# Residue replacements in a minibinder against Asp3

The target was the accessory Sec system protein Asp3 from Staphylococcus.

Target sequence: MADAQHFNVYWRQINQSTFMYGARLQFKSGGALYYNRLMPSGTVIHEWYMHTNFYTDRAFPTLPFLKKGVTYHFKFHVTSTPANTIYFKIIFLKRNGTEAASYIAKDYEIDIEMPEDAYEYQVQMVNAAMESLHFKRIEIIPEEKVAAASHPADTLEALRQKGGG

Starting binder sequence: LIIEFDPDHDYEIEMPAIVPRDGERVLVFEINDGDGNVVILRISARGRLLRLIADRGRPALRIRDDDQ

Co-folded model of the target and the binder:
Amino acid sequence: MADAQHFNVYWRQINQSTFMYGARLQFKSGGALYYNRLMPSGTVIHEWYMHTNFYTDRAFPTLPFLKKGVTYHFKFHVTSTPANTIYFKIIFLKRNGTEAASYIAKDYEIDIEMPEDAYEYQVQMVNAAMESLHFKRIEIIPEEKVAAASHPADTLEALRQKGGG
Amino acid sequence: LIIEFDPDHDYEIEMPAIVPRDGERVLVFEINDGDGNVVILRISARGRLLRLIADRGRPALRIRDDDQ
């Protein structure tokens, strides 16, 4: 690819990893609102995978392909009540399905160099005693693009509703 | 089982626990898409779609098997 791509990953899917027992989940243009007061700590709320989705080109609910040997900045746009009661785990898998590496992003930002032996990866949103959360997106930025320019924070908020298909 | 939601629509989803017969659990999702459409999904405890009921034509969501 001639340009380093900046990816946004959204929560617009319920899959087998999605913890729906006792849950109320709302998908809106401003993000996903999830309420569950009795979920045990350590339970995965939702897991994203690298499967291709067909129905949207601008609000992907699946993880992008990332180039090996490139460092990516992951930023998780999420808030919770109580504050800081969720975290994210990024898991890289070898071709045979065993784990190549895993990382925990407790500060909602992490720089990860793509492991050479990773075939695919998954991202988990994990409960640590939350009652509710508001998930906007996962932002994935190649390191060279982050260093090349300061991006205007939140000036792109208007683009979240520009889903004119 | 994967349920994919159209980013151009709003949704409210709830899943009460239901034990339909002989202790076997059938999970019932109620999905409201904000346009007055209601979709009811009956899903086995293993995540297999058993039944879909939509009261207004085809809903603005997609359901597919995630095993390939």

Nothing was measured experimentally; all structures and effects on binding were computed.

## E4L/D6Q/D10M

E4L/D6Q/D10M was predicted to weaken binding greatly, so the starting design remained the template, the leading design against which each mutant was compared. Binder E4 had hydrogen-bonded to target Q13 and lain against N53 and Y55. Binder D6 had made a backbone hydrogen bond to target R12, and D10 had touched target K28. The mutant could not be placed reliably. Removing three acidic groups near a partly basic surface may have been costly, but their effects were not separated.

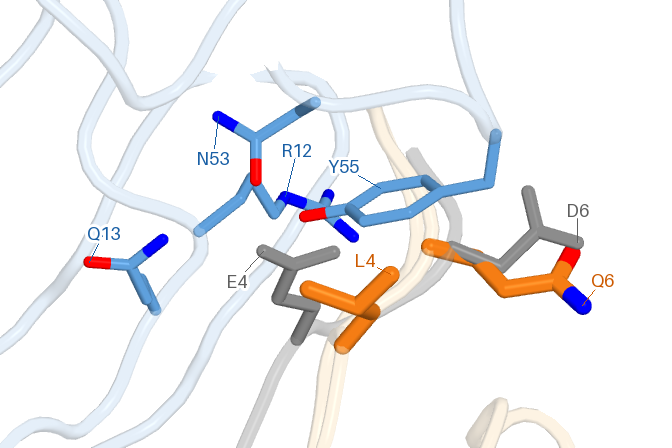
E4L/D6Q laid onto the template's pose near target R12, Q13, N53 and Y55, with old side chains gray, new ones orange and target residues blue. Here and below, any dashes link polar atoms that lie close in one sampled model; some don't hold up in repeat predictions, and the text doesn't count them.

## F5H/Y11L/R64F

For F5H/Y11L/R64F, predicted binding was far weaker, and no dependable complex emerged. In the template, binder F5 and Y11, on the first and second strands, both lay against target F27 and made backbone hydrogen bonds with target R12 and F27, respectively. Binder R64 hydrogen-bonded to the target T52 backbone, which a phenylalanine side chain cannot do. Losing this bond, disrupting the aromatic cluster, or both could have been responsible.

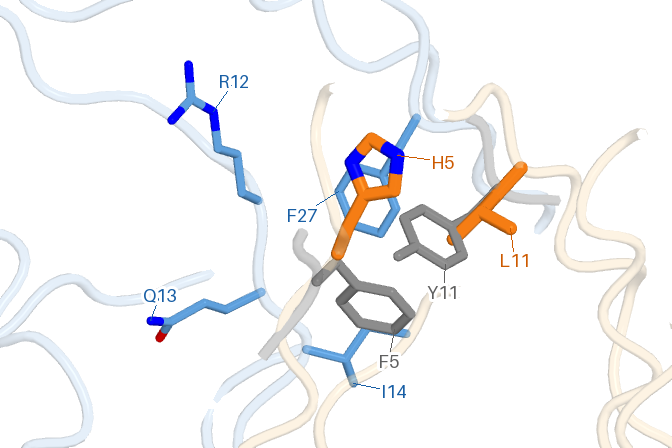
F5H/Y11L with target R12, Q13, I14 and F27.

## H9Y/E12D

H9Y/E12D was predicted to strengthen binding and became the template. Binder Y9, in a loop, kept the backbone hydrogen bond that H9 had made to target R12. On the second strand, D12 retained contact with target Q26 and added a salt bridge to target R24. The shorter acid may have positioned its charge better, although neither replacement was tested alone.

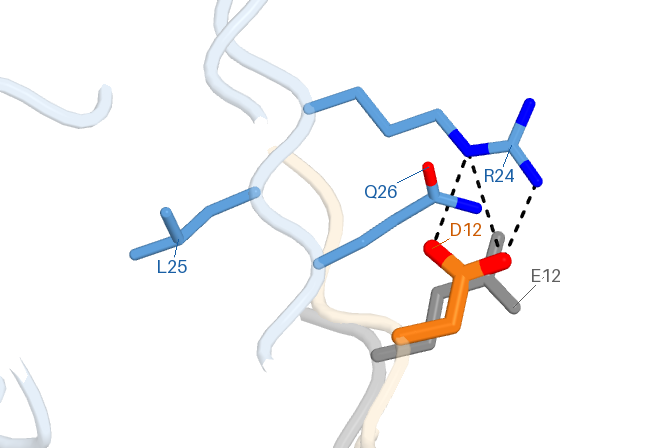
E12D with target R24, L25 and Q26.

## I2L

I2L weakened predicted binding and was not kept. Binder I2, on the first strand, had rested against target Q13; leucine did so too and also reached target T52. These contacts did not explain the decline.

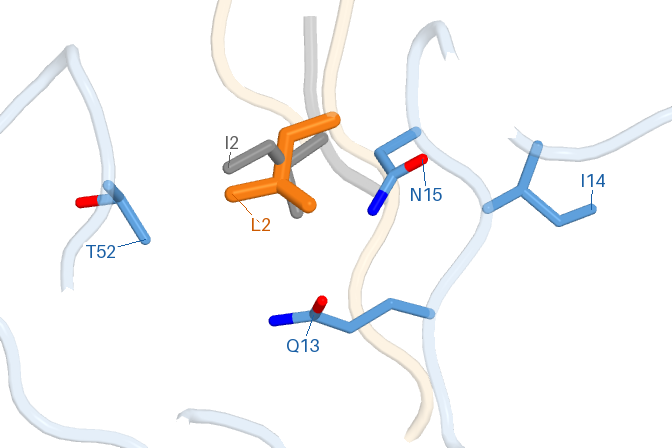
I2L with target Q13, I14, N15 and T52.

## M15L

Binding was predicted to weaken with M15L, leaving the template unchanged. Binder M15, in the loop after the second strand, had contacted target M20, Y21 and G22 and made a backbone hydrogen bond with A23. Leucine kept only the M20 and Y21 contacts, while binder E14 gained a salt bridge to target R24. Flexible, unbranched methionine may have fitted this target loop better.

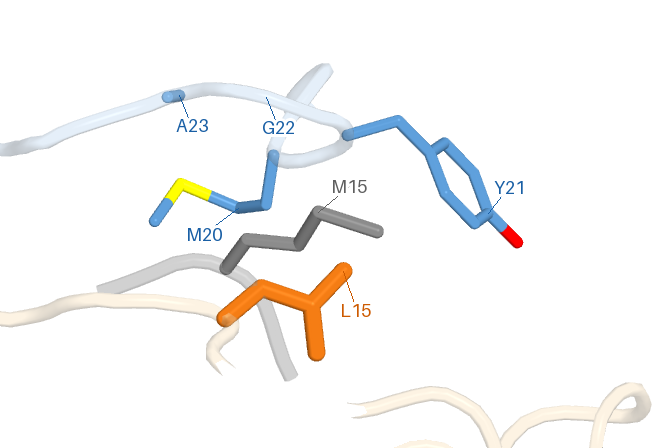
M15L with target M20, Y21, G22 and A23.

## D6P/M15L

D6P/M15L was also predicted to weaken binding and was dropped. Binder P6 preserved the backbone hydrogen bond to target R12, but L15 only grazed target G22 and A23. Binder I3 lost contact with target I14, and binder E4 came close to the like-charged target D57. New contacts from binder D10 to the target S29 backbone and from binder I18 to target Y21 apparently did not compensate.

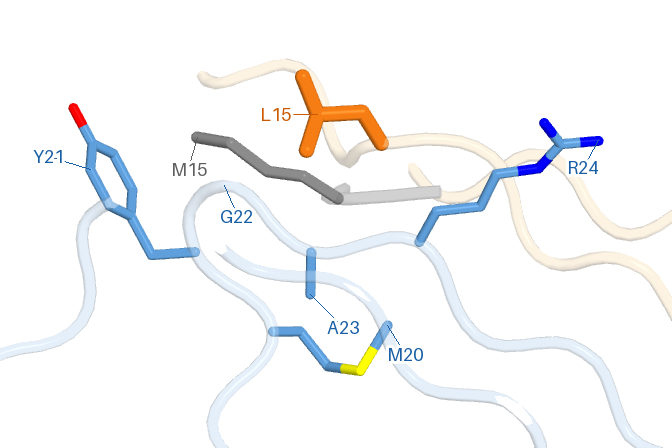
M15L with target M20, Y21, G22, A23 and R24.

## L1M/I2L/D10E

A large loss of binding was predicted for L1M/I2L/D10E, which was discarded. In the template, binder L1 brushed target I14, N15 and Q16, binder I2 met target Q13, and binder D10 met target K28. Although all three replacements were conservative, the mutant had no reliable placement, and the old contacts offered no clear reason.

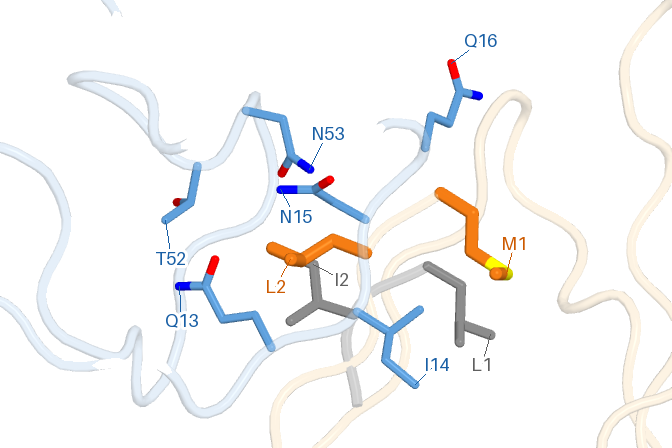
L1M/I2L with target Q13, I14, N15, Q16, T52 and N53.

## I3V/M15I/F29Y

I3V/M15I/F29Y was predicted to weaken binding sharply and was not retained. The binder shifted on the target. Its smaller V3 kept the backbone hydrogen bond with target I14 but lost the side-chain contact, and I15 lost most of methionine's contacts with the target loop. Binder Y29 pressed more closely against target M20 than F29 had, and binder D12 gained a hydrogen bond to target Q26, but binder I13 lost contact with M20. Poorer hydrophobic packing plausibly outweighed the gains.

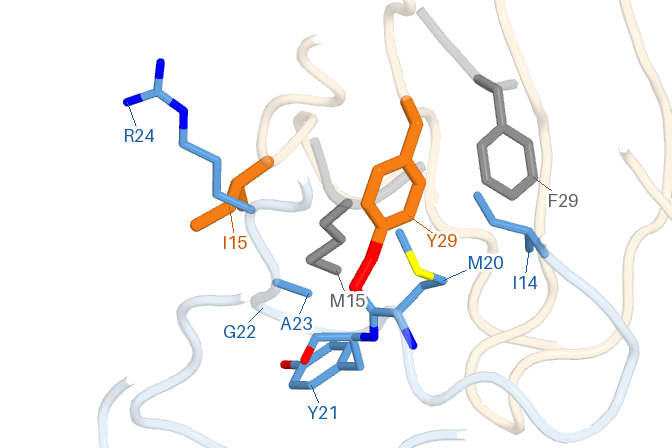
M15I/F29Y with target I14, M20, Y21, G22, A23 and R24.

## I2Y/I3W/I13Y

With I2Y/I3W/I13Y, predicted binding fell steeply and the binder's position became uncertain, so the template stood. Binder I2 and I3 had lain against target Q13 and I14, respectively. Binder I13 had nestled among target I14, M20, L25 and F27, with a backbone hydrogen bond to L25. Three larger aromatic side chains may have crowded this surface.

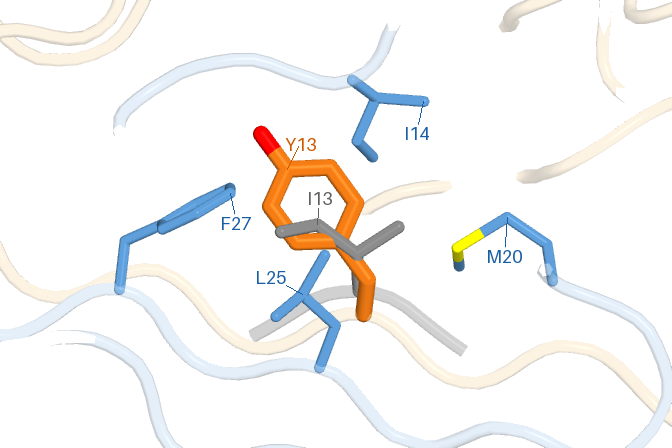
I13Y with target I14, M20, L25 and F27.

## E4Q/I13E/D67E

E4Q/I13E/D67E was predicted to weaken binding severely, gave no credible complex and was set aside. In this template, binder E4 only skimmed target R12 and Q13, and D67 made no consistent contact. The likeliest cause was therefore I13E, which put a carboxylate at a position surrounded by hydrophobic target residues, though this mutant did not isolate it.

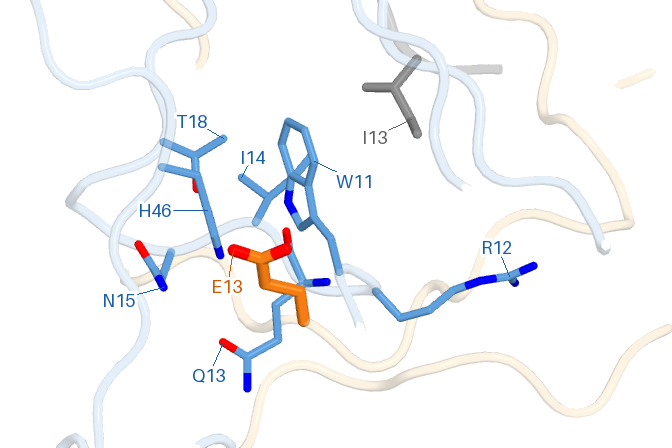
I13E laid onto the template's pose, with target W11, R12, Q13, I14, N15, T18 and H46.

## I13D

I13D alone was enough to weaken predicted binding greatly, and isoleucine was retained. The mutant could not be positioned with confidence. Aspartate would remove nonpolar contact with target I14, M20, L25 and F27 and bury a charge among them. Together with the tyrosine and glutamate mutants, this suggested that binder position 13 needed a moderately sized, nonpolar side chain.

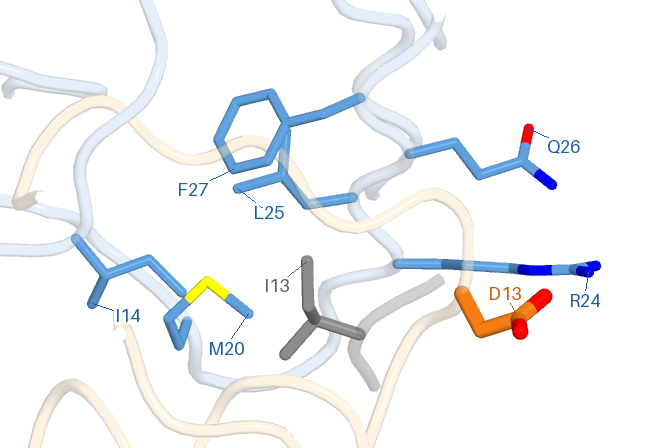
I13D laid onto the template's pose, with target I14, M20, R24, L25, Q26 and F27.

## D66N

D66N left predicted binding essentially unchanged and was not adopted. Binder D66, near the C terminus, had no persistent target contact, and asparagine only brushed target Q16. The charge at this peripheral position appeared to matter little.

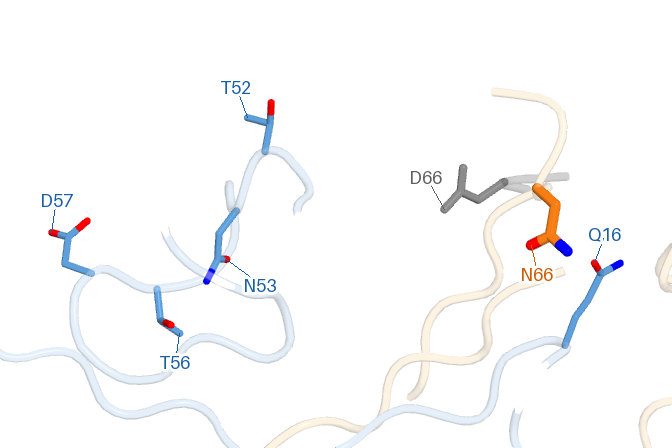
D66N with target Q16, T52, N53, T56 and D57.

## E14R/L27K/L61I

Stronger binding was predicted for E14R/L27K/L61I, which became the template. Binder E14 had only grazed target M20, A23 and R24, whereas R14 lay against R24 despite their like charges. Binder K27 came into light contact with target Y21, which L27 had not, and position 61 stayed off the interface.

Elsewhere, target R160, near the C terminus, gained hydrogen bonds to the backbones of binder P7 and Y9 and a salt bridge to binder D10. Binder I3 and I13 lost contact with target I14, as did binder M15 with target G22. The gain could not be assigned to one replacement or contact.

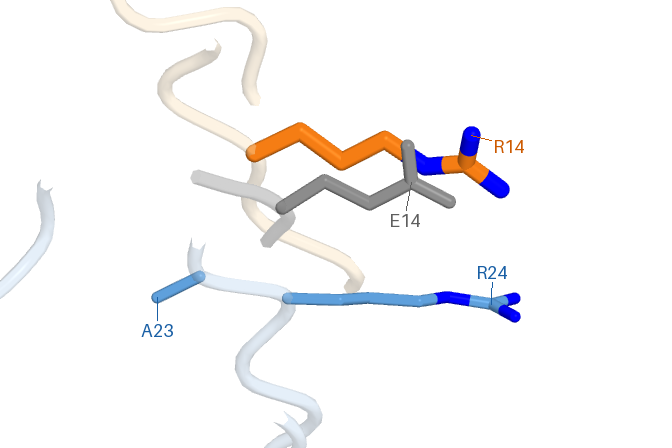
E14R with target A23 and R24, the old binder laid onto the new pose.

## R25Q

R25Q was predicted to strengthen binding further and was carried forward. Binder R25, on the fourth strand, had lightly touched target Y21, while glutamine made no lasting contact. Binder I3, E4 and P7 gained contacts with target I14, N53 and Y55, respectively. Binder M15 lost a backbone hydrogen bond with target G22, and binder F29 lost contact with target I14. The benefit was probably indirect, perhaps through better seating of the first strand.

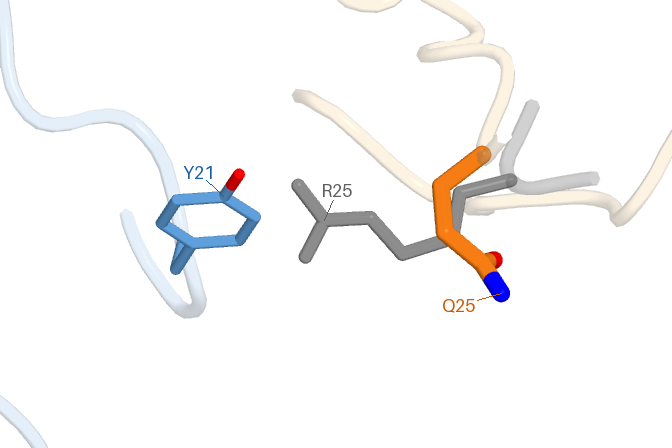
R25Q with target Y21.

## D10E

D10E reduced predicted binding, so aspartate stayed. Both acids touched target K28, but in the mutant, binder D6 and P7 no longer lay against target Y55. The extra methylene may have disturbed the loop joining the binder's first two strands.

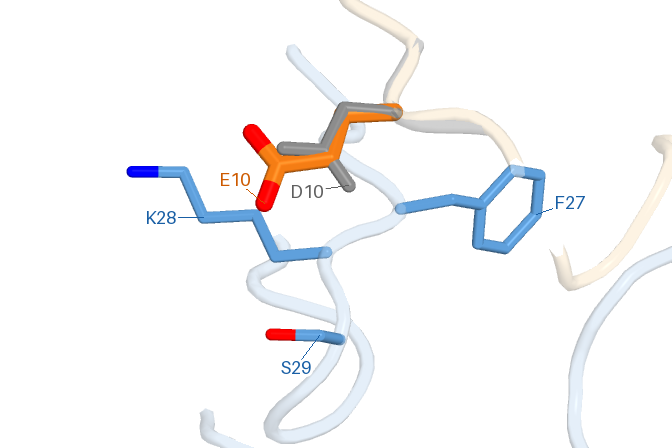
D10E with target F27, K28 and S29.

## I2L/D6P

I2L/D6P made no appreciable difference to predicted binding, and the template was kept. Binder L2 still met target Q13, and P6 kept the backbone hydrogen bond to target R12 but lost contact with Y55. Binder I3 lost contact with target I14, and binder E4 lost its hydrogen bond to target Q13 and its contact with N53. The contacts did not explain why these losses were tolerated, or why I2L had fared worse alone on an earlier template.

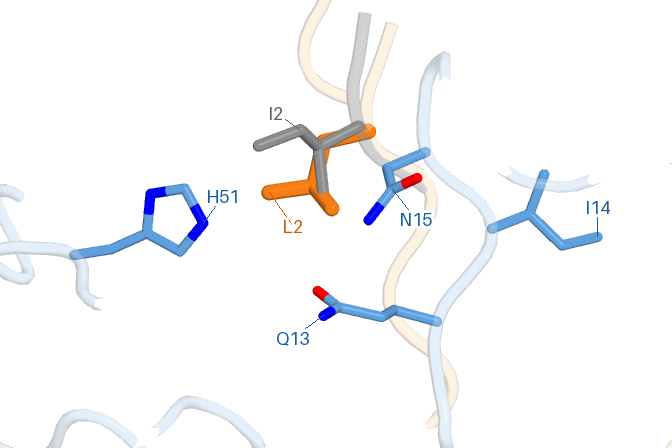
I2L with target Q13, I14, N15 and H51.

## The final design

The best design carried H9Y/E12D/E14R/R25Q/L27K/L61I. It was predicted to bind far more strongly than the starting design, and its interface was modelled with confidence.

Final binder sequence: LIIEFDPDYDYDIRMPAIVPRDGEQVKVFEINDGDGNVVILRISARGRLLRLIADRGRPAIRIRDDDQ

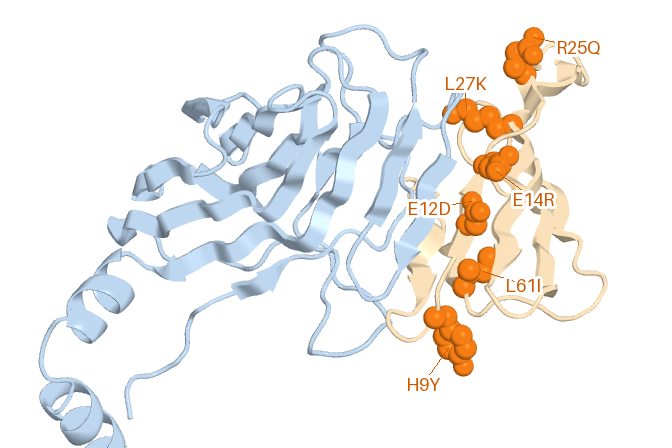
The final complex, with the target pale blue, the binder pale orange and side chains that differ from the start as orange spheres.

## What the predictions favored against Asp3

The predictions favored two binder strands anchored by backbone hydrogen bonds: I3 and F5 to target I14 and R12, and Y11 and I13 to target F27 and L25. The clearest side-chain requirement was a nonpolar residue at binder position 13, with isoleucine filling the patch formed by target I14, M20, L25 and F27. Aromatic F5 and Y11 flanked target F27, and I3 covered target I14, though these were replaced only in combinations. Methionine was preferred to leucine at position 15, beside target M20 and Y21.

At the polar rim, the favored design placed binder D12, D8 and D10 beside target R24, R58 and K28, respectively, and aspartate was preferred to glutamate at position 10. Binder E4 hydrogen-bonded to target Q13, and binder R64 to the target T52 backbone. Away from direct contact, glutamine was favored over arginine at position 25.

The predictions argued most strongly against an acid at binder position 13. Mutants with bulky aromatics at positions 2, 3 and 13 together, with branched side chains at 15, or with the acids at 4, 6 and 10 all removed also fared poorly.